Substitutions in a nanobody against a DUF4286 domain-containing protein

The target was a DUF4286 domain-containing protein from Flavobacteriales.

Target sequence: MILYNTTFVVEEKIHDEWFEWLKEEHINDYLKSNCFIGARLGKITSHIEPGAVSYSLQFFSNNELTLDQFKNNFLAEIQQKSLQKYGTQVLAFTSEMDHIGDFS

Starting nanobody (VHH), numbered sequentially along the chain: ELQLVESGGGLVQAGGSLTVSCAASGRTISNDVLGWSRQAPGKERELVAVINEEGLTGYADTVKGRFTISRDNAKNTLYLQMNSLKPEDTAMYYCAARTAFRALFKYWGQGTQVTVSG

Co-folded model of the target and the binder:
């Protein structure tokens, strides 16, 4: 399983509008690709940038081939929507992680 | 160590056009997210344009339709084409870079002055 994580840093003044768009459109754009089996959204509450709110949005892909299909066929359109709508007010970066295990 | 140097600023009349450039040295910026910020006297720094490592762009509302950010990875250079310039665009313009694994810009140039006269 591969974890596809996006970290967002969002200007406070557009947060409520962006957060509704995230839940109603952006997350669904990922899921409707059928390349992910689920998602997890968390608010980042440590190391906060002043004037901003931060989130981690993590999608779960079964394997590298499925994730590559997403990146090749869907990702650019999804990123372009975000850049067109929020421009410089929402900054983001992605990281990919192989799931190694769960421990207790 | 990545270094960024802006050039091409100057005095231009309202309605005019100007292109500013940012030359990078110390490493390639081909995998970086790049941006242009500006700061007018007595104002906070404003990020006006961003371009990601794949060439997708975003703009502040104040410059949409007038400014165009572009990158030339072979020349390790970032550009900002500014059209339909207004007196309100008068500012020091700063080039910025970050790796794709950061949300916030880490590397900054010294700036180039753009002055728009009415």
């Amino acid at each position: 399983m591969i974890l596809y994580n996006t970290t967002f840093v969002v200007e406070e003044k557009i947060h409520d509008e962006w957060f509704e768009w995230l839940k109603e459109e952006h997350i669904n754009d990922y899921l409707k690709s059928n390349c992910f089996i689920g998602a997890r959204l968390g608010k980042i509450t440590s190391h906060i940038e002043p004037g901003a709110v931060s989130y981690s949005l993590q999608f779960f892909s079964n394997n590298e081939l499925t994730l590559d299909q997403f990146k090749n066929n869907f990702l650019a359109e999804i990123q372009q929507k975000s850049l067109q709508k929020y421009g410089t007010q929402v900054l983001a970066f992605t990281s990919e992680m192989d799931h190694i295990g769960d421990f207790s | 160590e990545l270094q960024l140097v802006e050039s091409g600023g100057g005095l231009v009349q309202a309605g005019g056009s100007l292109t500013v450039s940012c030359a990078a040295s110390g490493r390639t910026i081909s995998n970086d997210v790049l941006g242009w910020s500006r700061q007018a006297p007595g104002k906070e720094r404003e990020l006006v344009a961003v371009i990601n490592e794949e060439g997708l762009t975003g703009y502040a509302d104040t410059v949409k339709g007038r400014f165009t950010i572009s990158r030339d990875n072979a020349k390790n250079t970032l550009y900002l084409q500014m059209n339909s310039l207004k007196p309100e665009d008068t500012a020091m313009y700063y080039c910025a870079a970050r790796t794709a694994f950061r949300a916030l810009f880490k590397y900054w140039g010294q700036g180039t002055q753009v002055t728009v006269s009415g």

All structures and outcomes described here were computed predictions, and none was measured in an experiment.

Mutant R102S+A103P+L104P altered the binder's CDR3, where R102 had grazed target F93, A103 had rested on target V9, L91 and F93, and L104 had lain against target E49. The swap gave a stronger predicted binder, which became the parent sequence. S102 had no lasting contact, P103 made only light ones, and P104 stayed on target E49. Binder V33 and L47 gained packing on target F93 and L91 respectively, and binder E53 formed a hydrogen bond to target T94, while binder R98 lost its bond to the backbone of target A92. The prolines may have stiffened the loop in a useful shape.

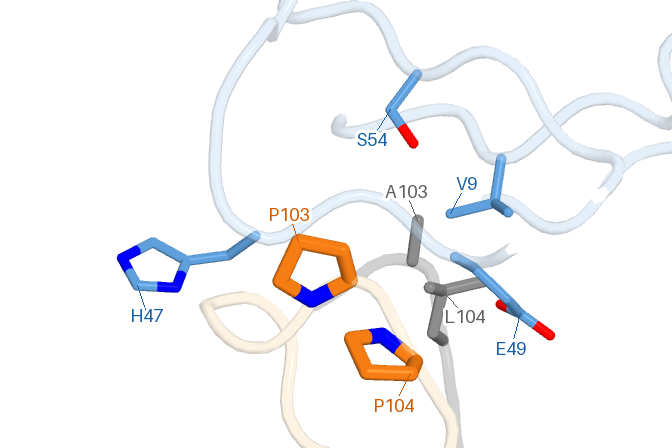
A103P+L104P near target V9, H47, E49 and S54, with the old binder laid onto the new pose, old side chains gray, new ones orange and target residues blue. These views use one predicted model apiece and draw its polar contacts as dashes; the text counts only contacts that most of the models share.

In V33I+E53N+R98V, the replaced V33 (CDR1) and R98 (CDR3) had both leaned on target F93, and E53 (CDR2) had hydrogen-bonded to target T94. Predicted affinity fell far below that of the parent sequence. No reliable pose emerged, so the loss could not be traced to a particular contact or substitution.

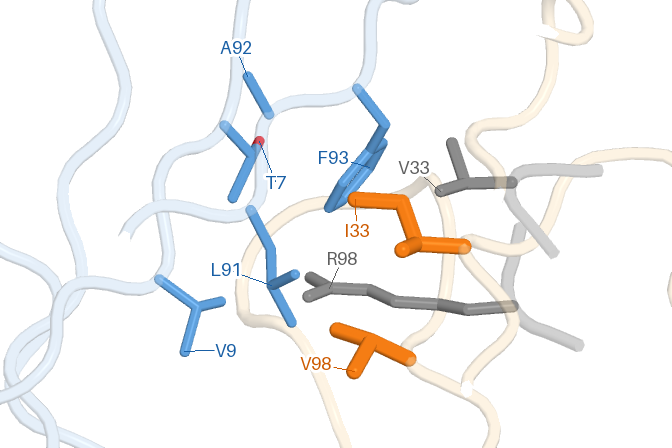
V33I+R98V beside target V9, L91, A92 and F93.

G58A+R98I+S102D changed G58 in CDR2, which had brushed target L83, G87 and T88, along with R98 on target F93 and the unengaged S102. This variant was predicted to perform worse than the parent sequence. A58 pressed on target G87, I98 stayed on target F93, and D102 remained free. Binder L56 moved from target A76 to L83, and binder P104 lost its packing on target E49. The added methyl at 58 may have displaced CDR2, though it was not tested alone here.

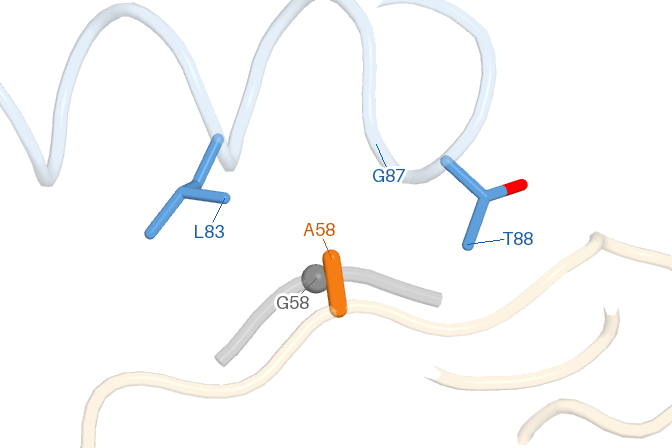
G58A beside target L83, G87 and T88.

R98L replaced only the arginine lying against target F93. It helped predicted binding greatly and was carried into the parent sequence. L98 met the same ring, so the gain probably came from the character of the side chain: leucine could cover a nonpolar surface without the cost of partly burying a charge. The earlier valine and isoleucine were also nonpolar, but their branched shape or their companion substitutions may have cancelled any benefit.

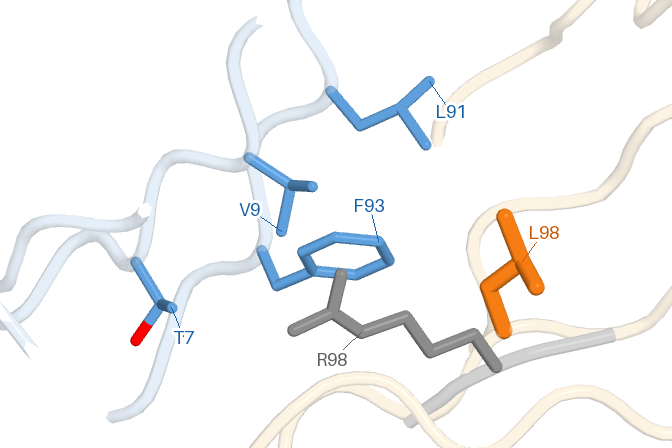
R98L beside target T7, V9, L91 and F93.

N52H changed a CDR2 asparagine that had hydrogen-bonded to target Q79. It left the nanobody a much weaker predicted binder than the parent sequence. H52 lay against target L83 and bonded to the backbone of target A92, but the Q79 bond was gone, as was the bond from binder E53 to target T94. The new contacts apparently did not repay those losses.

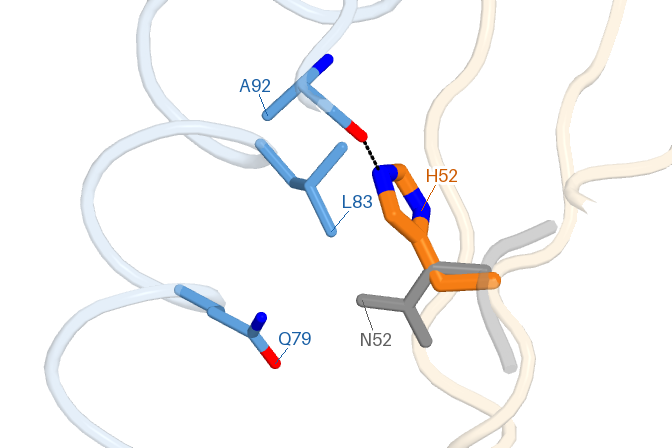
N52H beside target Q79, L83 and A92.

N52T+L98F+A100D replaced the partner of target Q79, the leucine on target F93, and a CDR3 alanine at the edge of target F93 and T94. Modelled affinity dropped below that of the parent sequence. F98 covered target L91 and F93, D100 skimmed target T94 and S95, and binder S102 bonded to target T7. However, T52 only grazed target L83, and binder V50 came off target T88. Losing the Q79 bond was one plausible cause.

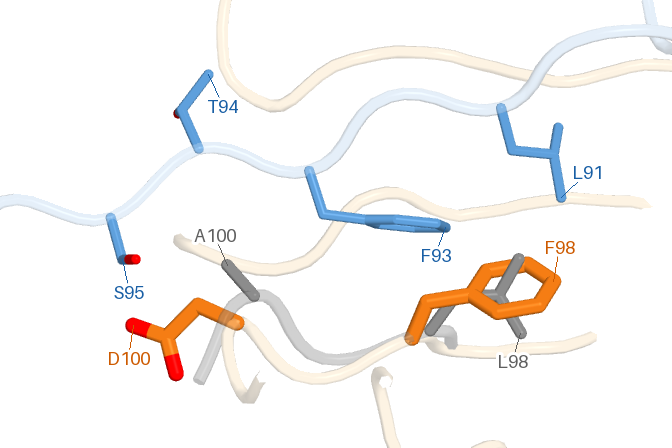
L98F+A100D beside target L91, F93, T94 and S95.

In N52L+E54G+T57R, all within CDR2, N52 had bonded to target Q79, E54 had brushed that residue, and T57 had brushed target L83. The variant was computed to perform far worse than the parent sequence. L52 packed against target Q79 and L83, G54 had no stable contact, and R57 remained marginal. Leucine cannot form a side-chain hydrogen bond, which may have mattered, and the glycine may also have loosened the loop.

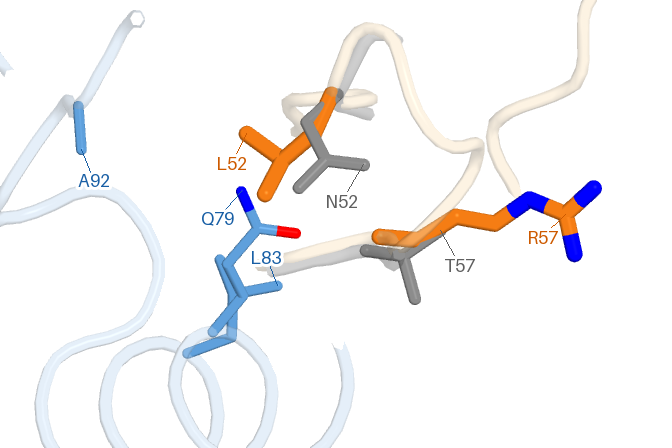
N52L+T57R beside target Q79, L83 and A92.

V50Y+T57W+A100L enlarged V50 in CDR2, which had sat on target T88, together with T57 near target L83 and A100 near target F93 and T94. It hurt predicted binding badly. Y50 spread over target L83, T88 and L91 and bonded to the backbone of target V90, L100 met target F93 and S95, and W57 stayed peripheral. Binder L56 shifted from target A76 to L83, suggesting that the extra bulk added contacts at the expense of how CDR2 sat.

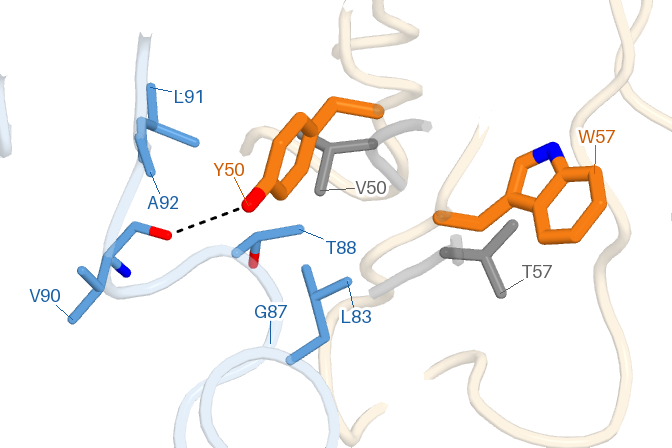
V50Y+T57W beside target L83, T88, V90 and L91.

N52D exchanged the amide bonded to target Q79 for a carboxylate of nearly the same size. The result was a far weaker predicted binder than the parent sequence, and it could not be placed on the target with confidence. Since the shape hardly changed, the position probably needed asparagine's hydrogen-bond donor, its neutrality, or both.

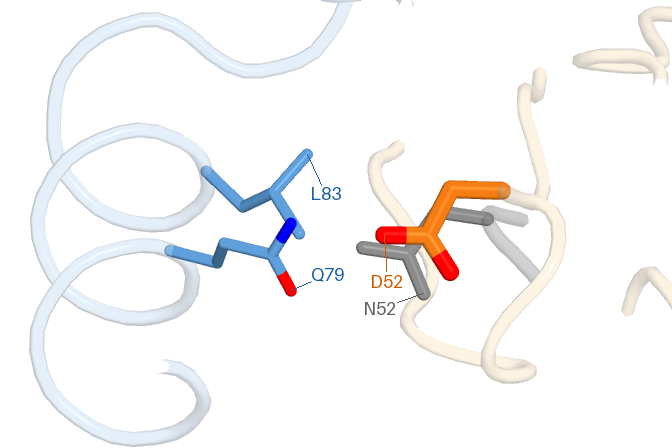
N52D beside target Q79 and L83.

N52E+G58L+T99V replaced the same asparagine, the glycine facing target L83, G87 and T88, and a CDR3 threonine in slight contact with target F93. Predicted affinity fell steeply from that of the parent sequence. There was no dependable pose to interpret, although charge at 52 and bulk at 58 were both reasonable suspects.

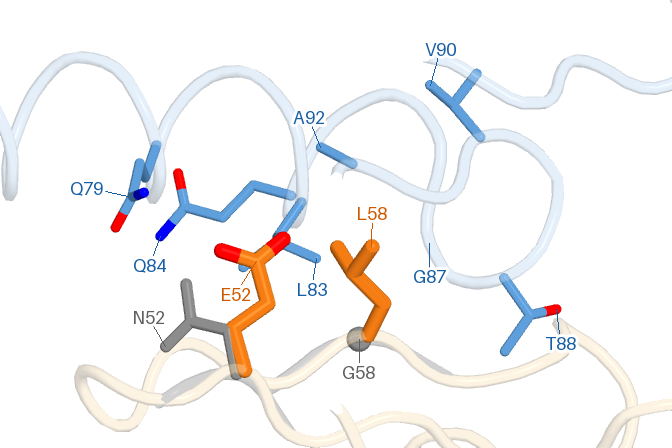
N52E+G58L laid onto the earlier design's pose, near target Q79, L83, G87 and T88.

In V50H+G58H+A100L, V50 had rested on target T88, G58 had lain close to target L83, G87 and T88, and A100 had skimmed target F93 and T94. The variant performed far worse than the parent sequence in the prediction, and its placement was uncertain. Two histidine rings may have been too much for the space around target T88.

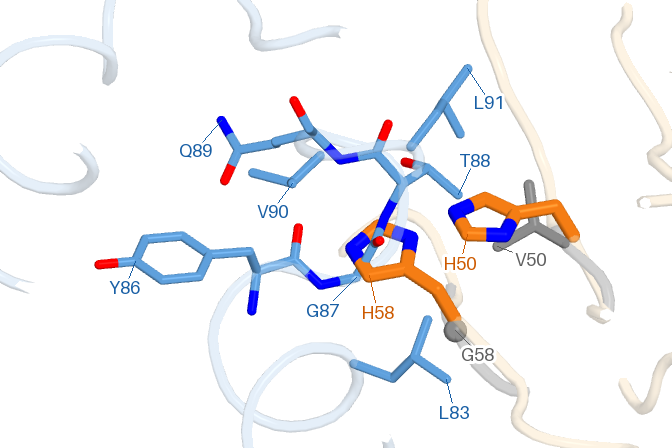
V50H+G58H laid onto the earlier design's pose, near target L83, G87, T88 and L91.

L56V shortened the CDR2 leucine that had lain across A76, Q79 and Q80 on a target helix. It hurt predicted binding. V56 kept target Q79 and Q80 and picked up L83, but no longer reached A76. Valine was probably too short to span the same stretch of helix.

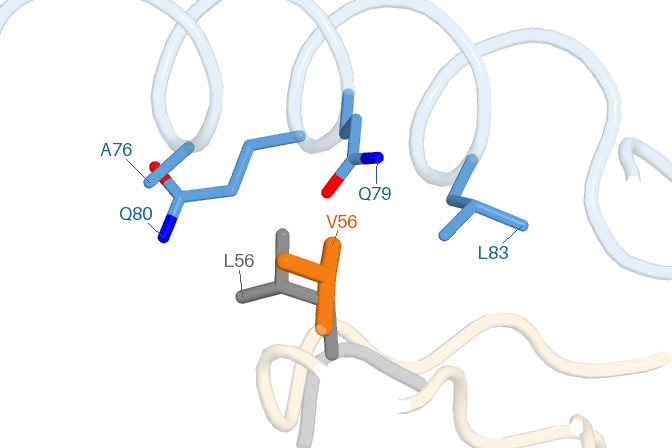
L56V beside target A76, Q79, Q80 and L83.

G58A, this time alone, added a methyl group where glycine had lightly touched target L83, G87 and T88. It made a much weaker predicted binder than the parent sequence. A58 pressed against target L83 and G87, binder L56 again traded target A76 for L83, and binder P103 met target H47. Having no side chain at 58 apparently let CDR2 approach the target loop closely, which fitted the poor showing of the larger residues there too.

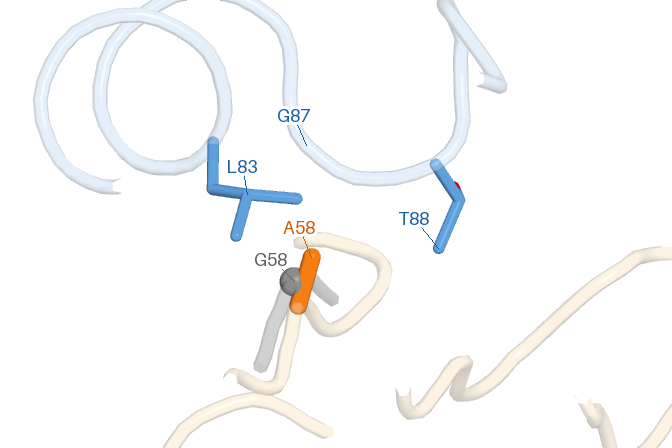
G58A with target L83, G87 and T88.

G58T+Y59Q+P104A changed that glycine, the adjacent tyrosine bordering target G87 and T88, and a proline that by then only grazed target E49. Computed affinity sank far below that of the parent sequence. T58 packed against target L83, G87 and T88, Q59 brushed target T88, and A104 met target E49. Despite gains elsewhere, target T88 lost both its hydrogen bond to the backbone of binder L47 and its packing with binder V50, and binder L56 left target A76. Threonine may have wedged the surfaces apart.

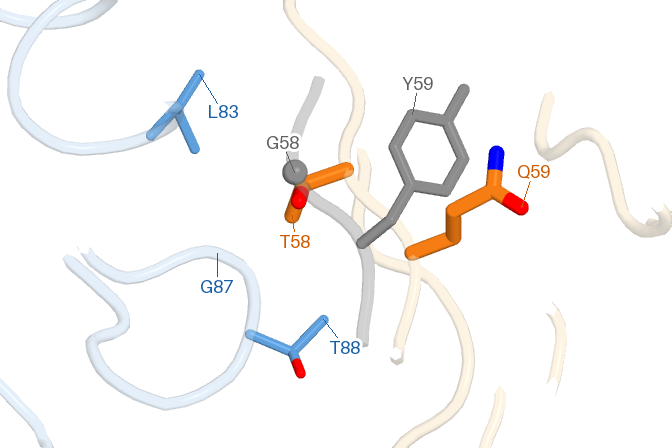
G58T+Y59Q beside target L83, G87 and T88.

P104L put the starting leucine back in place of the proline near target E49. This variant was predicted to perform worse than the parent sequence. L104 lay against target H47, I48 and E49, and binder P103 settled on target S54, so the contacts did not explain the drop. Proline's value may have been in restraining the CDR3 backbone.

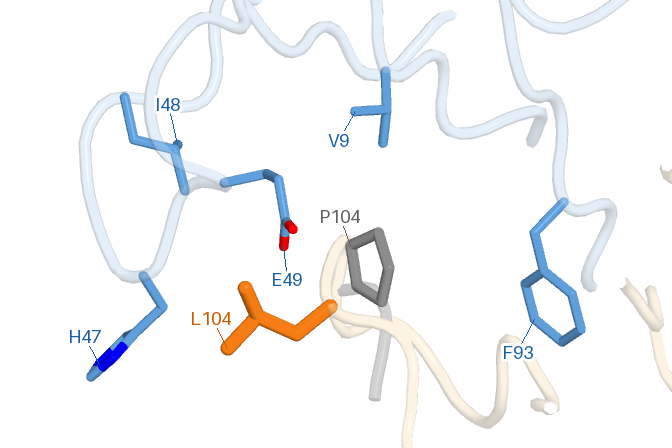
P104L beside target H47, I48, E49 and F93.

V33I+G58A+K106E altered the valine on target F93, the glycine by target G87, and a CDR3 lysine with no persistent target contact. It sharply reduced predicted binding, and no trustworthy pose was found. G58A had been very costly alone and could have accounted for this, leaving the effects of the other two unknown.

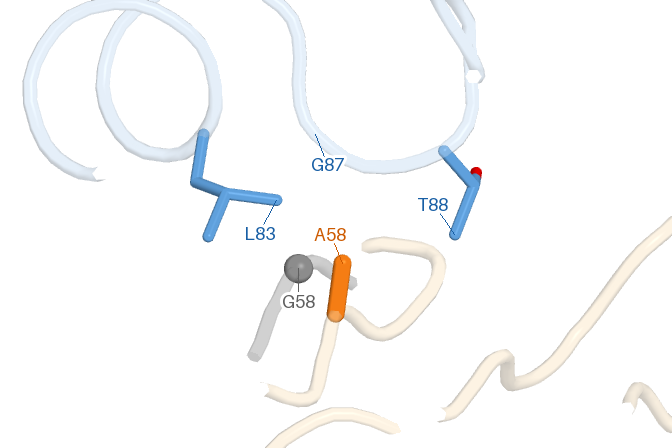
G58A near target L83, G87 and T88.

L56F put an aromatic ring in place of the leucine on target A76, Q79 and Q80. It left a far weaker predicted binder than the parent sequence. F56 touched the same residues, so the contacts offered no explanation. Taken with L56V, the result suggested that this helical surface suited leucine's particular size and shape.

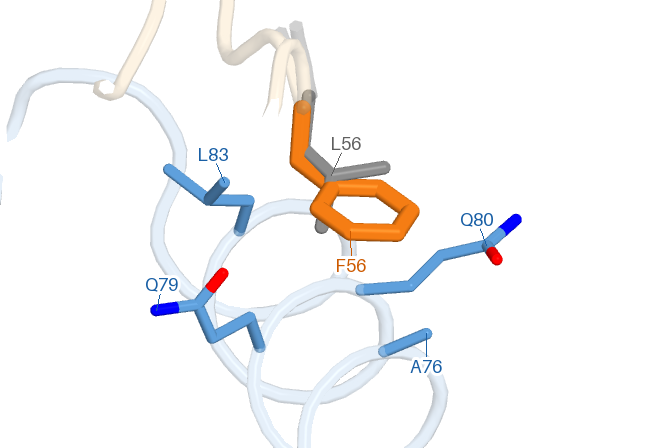
L56F beside target A76, Q79, Q80 and L83.

In L98W+A100P+S102R, all within CDR3, L98 had lain on target F93, A100 had skimmed target F93 and T94, and S102 had been free. Predicted affinity climbed above that of the parent sequence, and all three substitutions were kept. W98 covered both L91 and F93 on the target strand, P100 had no lasting contact, and R102 grazed target S95. The broad indole may have buried more nonpolar surface while proline stiffened the loop, but no substitution could be credited separately.

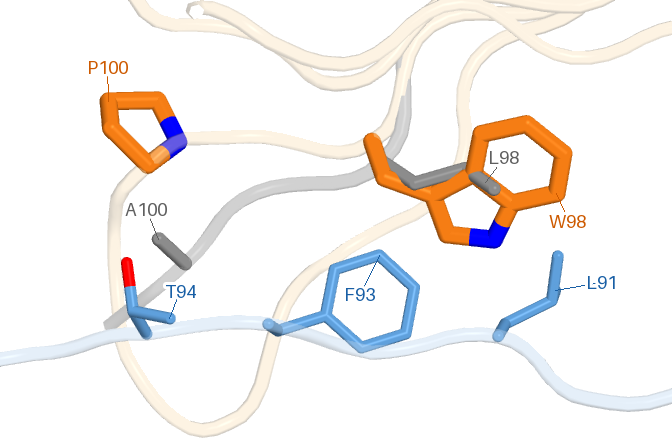
L98W+A100P beside target L91, F93 and T94.

That mutant was the best design overall, with a confidently modelled interface and far better predicted binding than the start. Because position 102 had returned to arginine, its net change was R98W+A100P+A103P+L104P.

Final sequence: ELQLVESGGGLVQAGGSLTVSCAASGRTISNDVLGWSRQAPGKERELVAVINEEGLTGYADTVKGRFTISRDNAKNTLYLQMNSLKPEDTAMYYCAAWTPFRPPFKYWGQGTQVTVSG

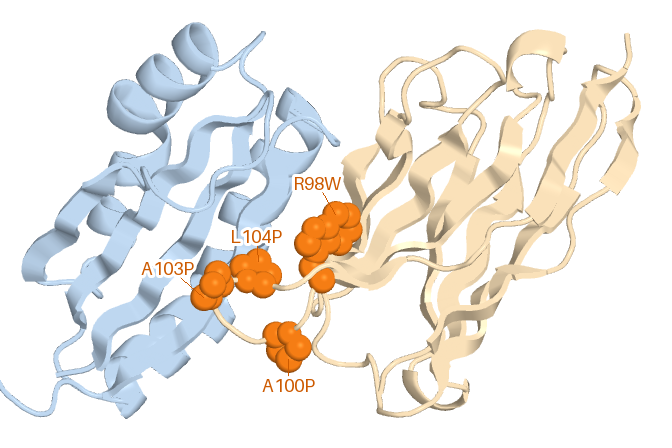
The whole final complex, with the target pale blue, the binder pale orange and the side chains that differ from the start as orange spheres.

The predictions favored a binder that covered target L91 and F93 with nonpolar side chains, supplied by V33, framework L47, W98 and P104. At binder position 98, leucine was much better than arginine, and tryptophan appeared in the best combination. A proline-rich CDR3 was also favored, although only P104 was tested on its own.

Elsewhere the predictions favored keeping binder N52 and E53 for hydrogen bonds to target Q79 and T94 respectively, L56 across target A76, Q79 and Q80, L47 and V50 against target T88, and glycine at 58. They argued against any side chain at 58, any of the tested replacements for N52, a shorter or aromatic residue at 56 and, on evidence from combinations only, large rings at 50. Extra contacts did not by themselves improve predicted binding, especially when they disturbed the fit of CDR2.